Engineering a minibinder against TraF

The binder covered a helical surface of the conjugal transfer protein TraF from Aliivibrio, where acidic side chains surround a small hydrophobic patch. All structures and binding effects described here were computed, and would need experiments to confirm them.

The target sequence, possibly one domain of the protein: PEGPQGPEGPQGPEGPSGPDESAILDDMNDSLNDMASEISQGGLTPSEIDDMQAELDDMQTELDALPDSPEKAGVQEDIDELNNFLEDLES

The starting design, an 88-residue minibinder: DRVERAMRRLRAAFERAYRSASDEELRELLVRRIQGRLPKYEVRFMRIERESRGEPAAEVDARFDALFARFQADIAAVIEEHRRRKAA

The binder's second helix supplied nearly all of the starting interface. Its Val43 sat on the patch formed by target Ala36, Ile39, Leu82 and Phe85, while basic side chains reached toward target Glu77, Asp78, Glu81 and Asp88. Each step was made on the best design so far, called the current lead, and compared with it.

Step 1. Per the model, R32Y probably impaired recognition of the target. Binder Arg32, in the second helix, had no stable partner, whereas the tyrosine hydrogen-bonded to target Asp26. That gain did not explain the decline, which may have reflected the loss of a positive charge near an acidic surface. The substitution was dropped.

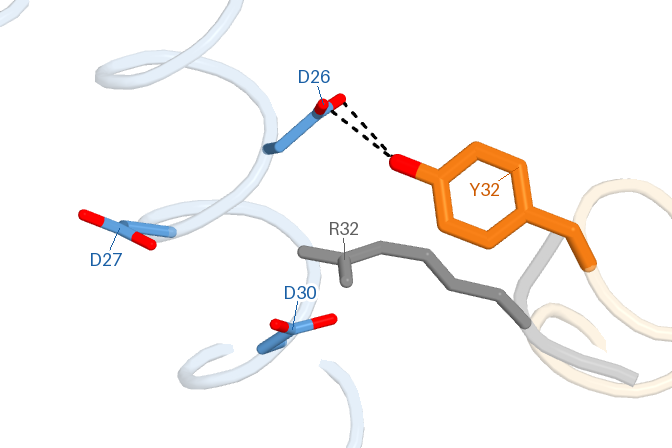
R32Y near target Asp26, Asp27 and Asp30, with the old side chain gray, the new one orange and target residues blue. Only one of the repeated predictions is pictured each time, with dashes for its possible hydrogen bonds; a bond that most other predictions lack is treated as absent in the text.

Step 2. The M46Y variant was predicted to bind far less tightly than the current lead. Binder Met46, in the second helix, had rested against target Ser40 and Phe85, and the variant could not be placed reliably. A rigid aromatic ring perhaps fitted poorly where a flexible chain had lain. Methionine stayed.

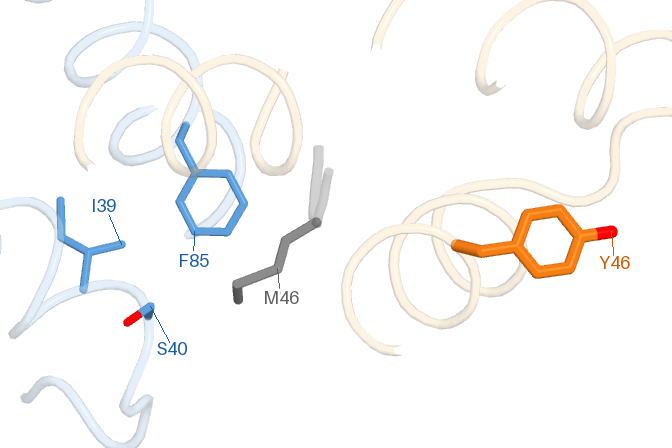
M46Y, laid onto the earlier design's pose, beside target Ile39, Ser40 and Phe85.

Step 3. When the binder underwent V43I/R47Y, its complex was expected to form much less readily. Binder Val43 had occupied the hydrophobic patch, while Arg47, a turn along, had formed salt bridges with target Glu81 and Asp88 and lain against Asn84 and Phe85. No dependable arrangement emerged. Crowding by isoleucine or the loss of charge could have been responsible, and both substitutions were discarded.

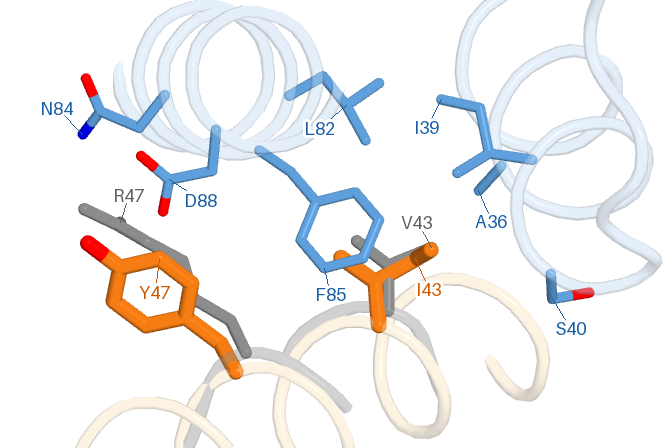
V43I/R47Y among target Ala36, Ile39, Leu82, Phe85 and Asp88.

Step 4. The substitutions R47M/R50M were made, and the computed outcome was a large decline in binding. Binder Arg50, further along the second helix, had touched target Phe85 and hydrogen-bonded to the backbone of Asp88. Methionine could supply neither that bond nor the salt bridges of binder Arg47. The variant's position was uncertain, the effects could not be separated, and the pair was rejected.

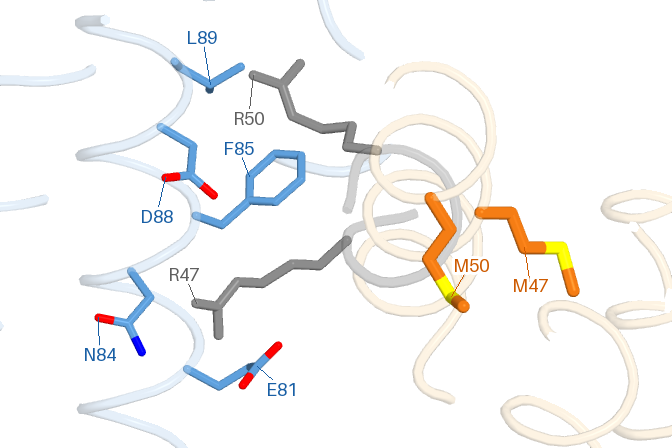
R47M/R50M, laid onto the earlier design's pose, near target Glu81, Phe85 and Asp88.

Step 5. The R32L variant was predicted to bind less avidly than the current lead. Neither side chain held a lasting contact with the target, so contacts offered no explanation. As with tyrosine, weaker long-range electrostatic attraction was a plausible cause. Arginine was retained.

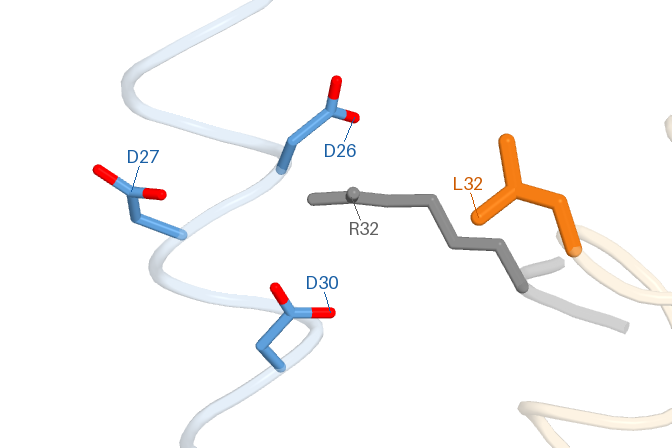
R32L near target Asp26, Asp27 and Asp30.

Step 6. Applied to this binder, M46V was predicted to be strongly detrimental to binding. No trustworthy complex was obtained. Valine is short and beta-branched, so it may have failed to reach target Ser40 and Phe85 as methionine had, and it also suits helices less well. It was set aside.

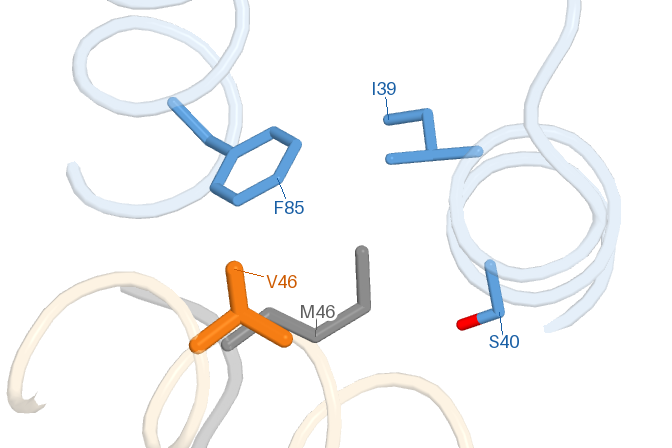
M46V beside target Ile39, Ser40 and Phe85.

Step 7. Per the model, M46R probably impaired recognition severely. Arginine had the length to replace methionine against target Ser40 and Phe85, yet the variant found no well-defined position. Its bulky, charged tip may have been hard to accommodate at the edge of the hydrophobic patch. The current lead stood.

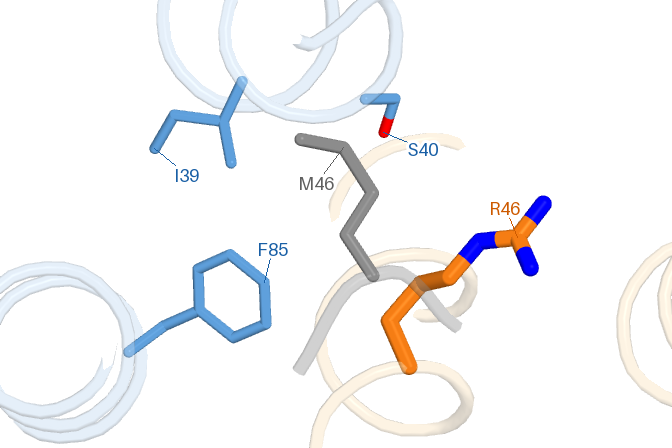
M46R beside target Ile39, Ser40 and Phe85.

Step 8. The E42R variant was computed to bind far less tightly than the current lead. Binder Glu42, in the second helix, had leaned on target Ser40, and the arginine's contacts could not be established. This modest contact did not account for so large a loss, but the result suggested that positive charge was not welcome everywhere. Glutamate stayed.

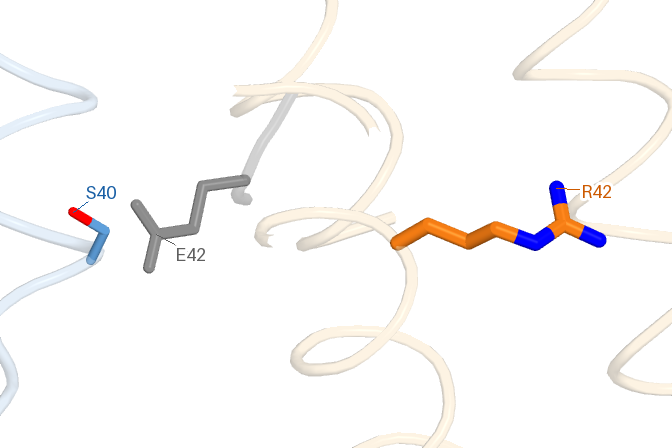
E42R, laid onto the earlier design's pose, next to target Ser40.

Step 9. With K40S, the complex was expected to form much less readily. Binder Lys40, in the second helix, had hydrogen-bonded to target Asn29 and Asn33, lain along Leu32 and formed a salt bridge with Asp78. Serine was probably too short to fill that space, and the variant, which had no reliable placement, was dropped.

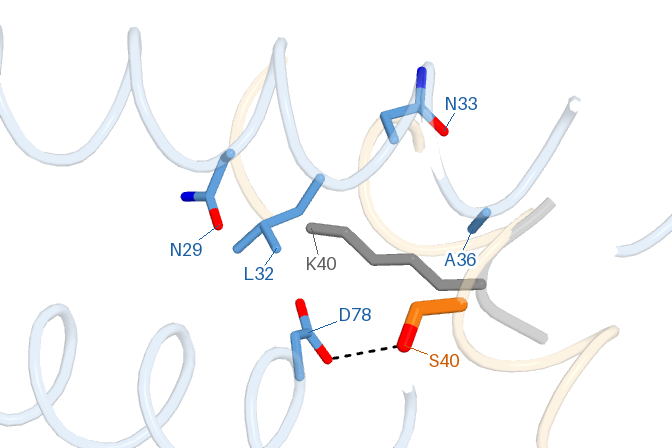
K40S among target Asn29, Leu32, Asn33, Ala36 and Asp78.

Step 10. The binder received K40M/R50F, and the predicted outcome was a steep decline in binding. The new side chains could not reproduce the polar bonds of binder Lys40, or that of Arg50 to the backbone of target Asp88. The complex was poorly defined, and this step alone could not assign the loss to either substitution. The pair was discarded.

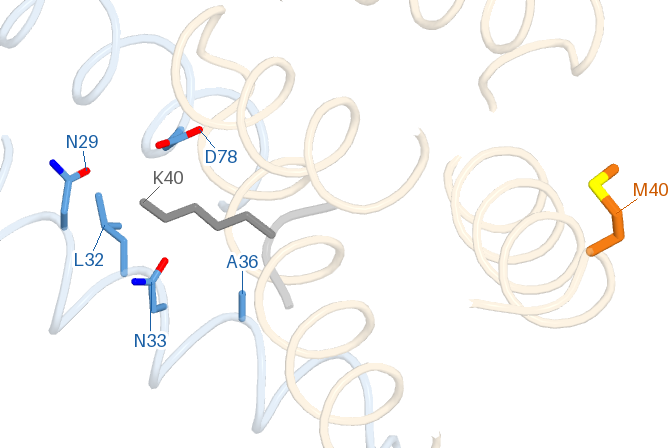
K40M, laid onto the earlier design's pose, near target Asn29, Asn33 and Asp78.

Step 11. The R44K variant was predicted to bind about as well as the current lead. Binder Arg44, in the second helix, had formed salt bridges with target Glu77 and Asp78. Lysine kept the bridge to Glu77 and still lay against target Glu81, suggesting that either long, basic side chain could serve. With no clear gain, arginine was kept.

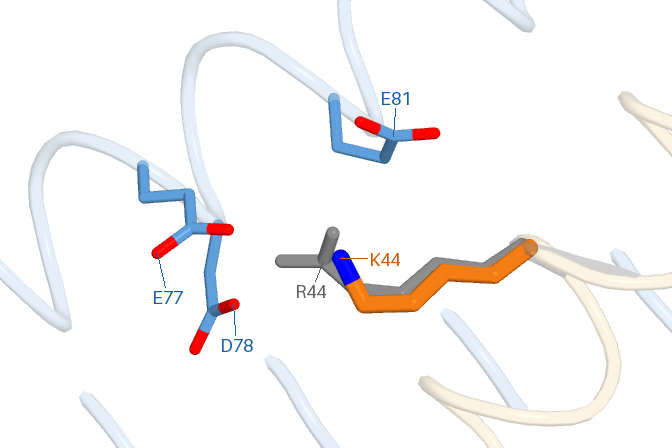
R44K facing target Glu77, Asp78 and Glu81.

Step 12. Applied alone, K40M was predicted to be beneficial for binding. Methionine gave up the lysine's polar bonds and settled against target Ala36, Asp78, Glu81 and Leu82, probably extending the hydrophobic contact without the cost of burying a charge. Binder Arg44 gained a salt bridge with target Glu81, and binder Glu51 no longer sat near the like charge of target Asp88. This variant became the current lead, and it implicated R50F, alone or in combination, in the loss at step 10.

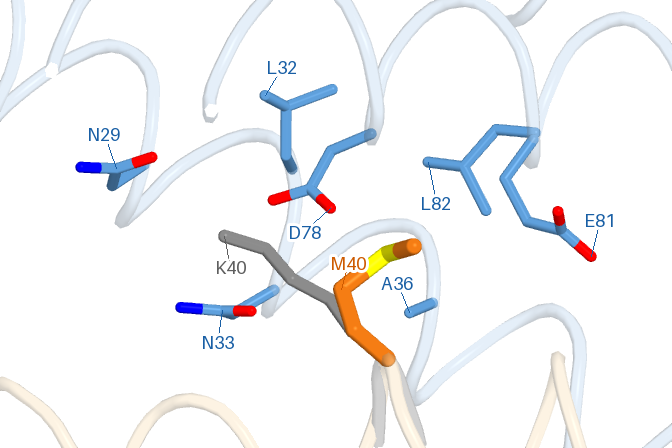
K40M among target Ala36, Asp78, Glu81 and Leu82.

Step 13. Per the model, G36W/R70N probably weakened recognition greatly. The backbone of binder Gly36, in the second helix, had hydrogen-bonded to target Asn33, and Arg70, in the third, had paired with target Glu77. The variant could not be positioned with confidence. Tryptophan may have blocked a close approach, or the lost salt bridge may have mattered. Neither substitution was kept.

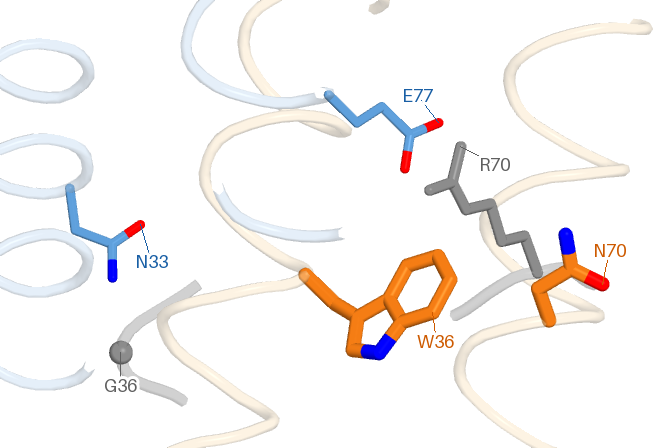
G36W/R70N, laid onto the earlier design's pose, with target Asn33 and Glu77.

Step 14. The R32N/R44N variant was modelled as binding far less tightly than the current lead. In that lead, binder Arg32 formed a salt bridge with target Asp30, and binder Arg44 with target Glu77, Asp78 and Glu81. Short, neutral asparagines presumably could not replace these attractions, though the share of each was unknown. No convincing complex resulted, and both arginines stayed.

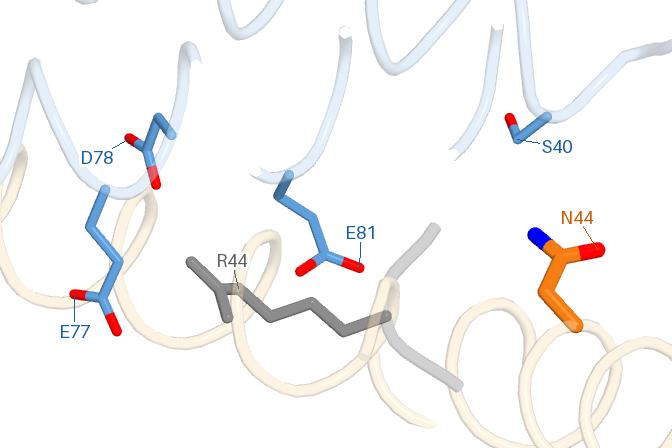
R44N, laid onto the earlier design's pose, facing target Glu77, Asp78 and Glu81.

Step 15. When the binder underwent R47M, its complex was expected to form more readily. Arginine had paired with target Glu81 and touched Asn84 and Phe85. Methionine lay against target Phe85 and Asp88, probably a good nonpolar partner for the aromatic ring. Binder Arg50 gained a salt bridge with Asp88, while binder Met40 and Arg44 lost their packing against target Glu81 and Glu77, respectively. R47M joined K40M in the current lead. This cast suspicion on R50M in step 4, although that binder still carried Lys40.

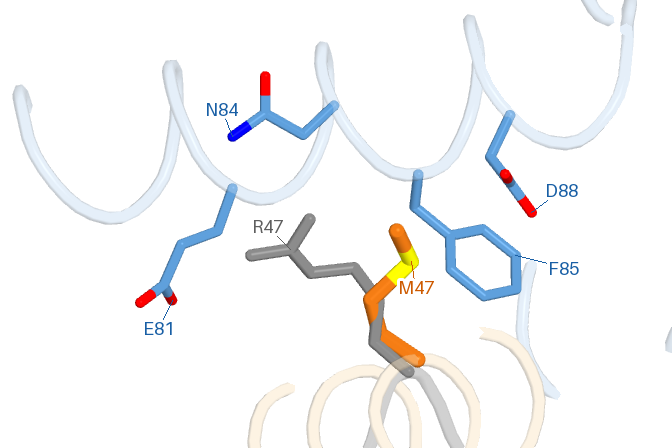
R47M near target Glu81, Asn84, Phe85 and Asp88.

Step 16. The substitutions R37P/M46Q were made, and the computed outcome was an improvement in binding. Binder Arg37, in the second helix, had formed a salt bridge with target Asp78, whereas proline only grazed target Asn33. Glutamine preserved methionine's contacts with target Ser40 and Phe85 and added a hydrogen bond to the Ser40 backbone. Its similar size and unbranched stem may have suited the site, but neither substitution was tested alone. Both were carried forward.

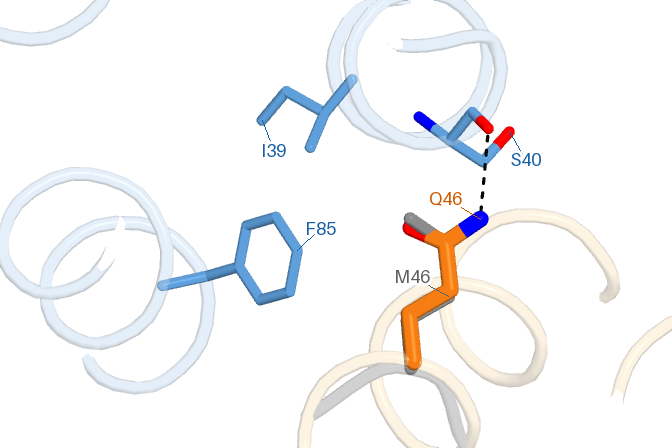
M46Q beside target Ile39, Ser40 and Phe85.

The best design overall carried R37P/K40M/M46Q/R47M. It was predicted to bind far better than the starting design, and its interface was modelled with confidence.

Its sequence: DRVERAMRRLRAAFERAYRSASDEELRELLVRRIQGPLPMYEVRFQMIERESRGEPAAEVDARFDALFARFQADIAAVIEEHRRRKAA

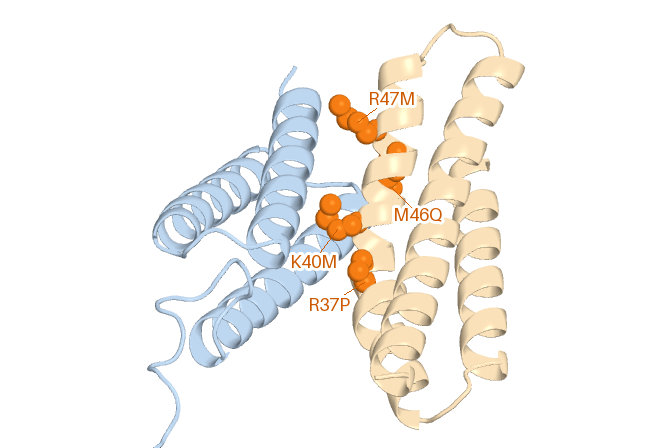
The whole final complex, with the target pale blue, the binder pale orange and the side chains changed by R37P/K40M/M46Q/R47M as orange spheres.

The predictions favored a binder helix with a nonpolar center: Pro39 against target Ala36 and Ser37, Val43 on the hydrophobic patch, and methionines at 40 and 47 reaching target Leu82 and Phe85, respectively. Binder position 46 suited a slender, neutral side chain, either methionine or, alongside Pro37, glutamine. Binder Gly36 and Glu42 maintained contact with target Asn33 and Ser40.

Around that center, the predictions favored long, basic binder side chains: arginine or lysine at 44 for the acidic cluster around target Glu81, Arg50 for target Asp88 and Arg32 near target Asp30. Binder Arg70 paired with target Glu77, although it, Gly36, Val43 and Arg50 were changed only in pairs, leaving their individual importance uncertain. The predictions argued against serine at 40, arginine at 42, tyrosine, valine or arginine at 46, and neutral replacements at 32 and probably 50.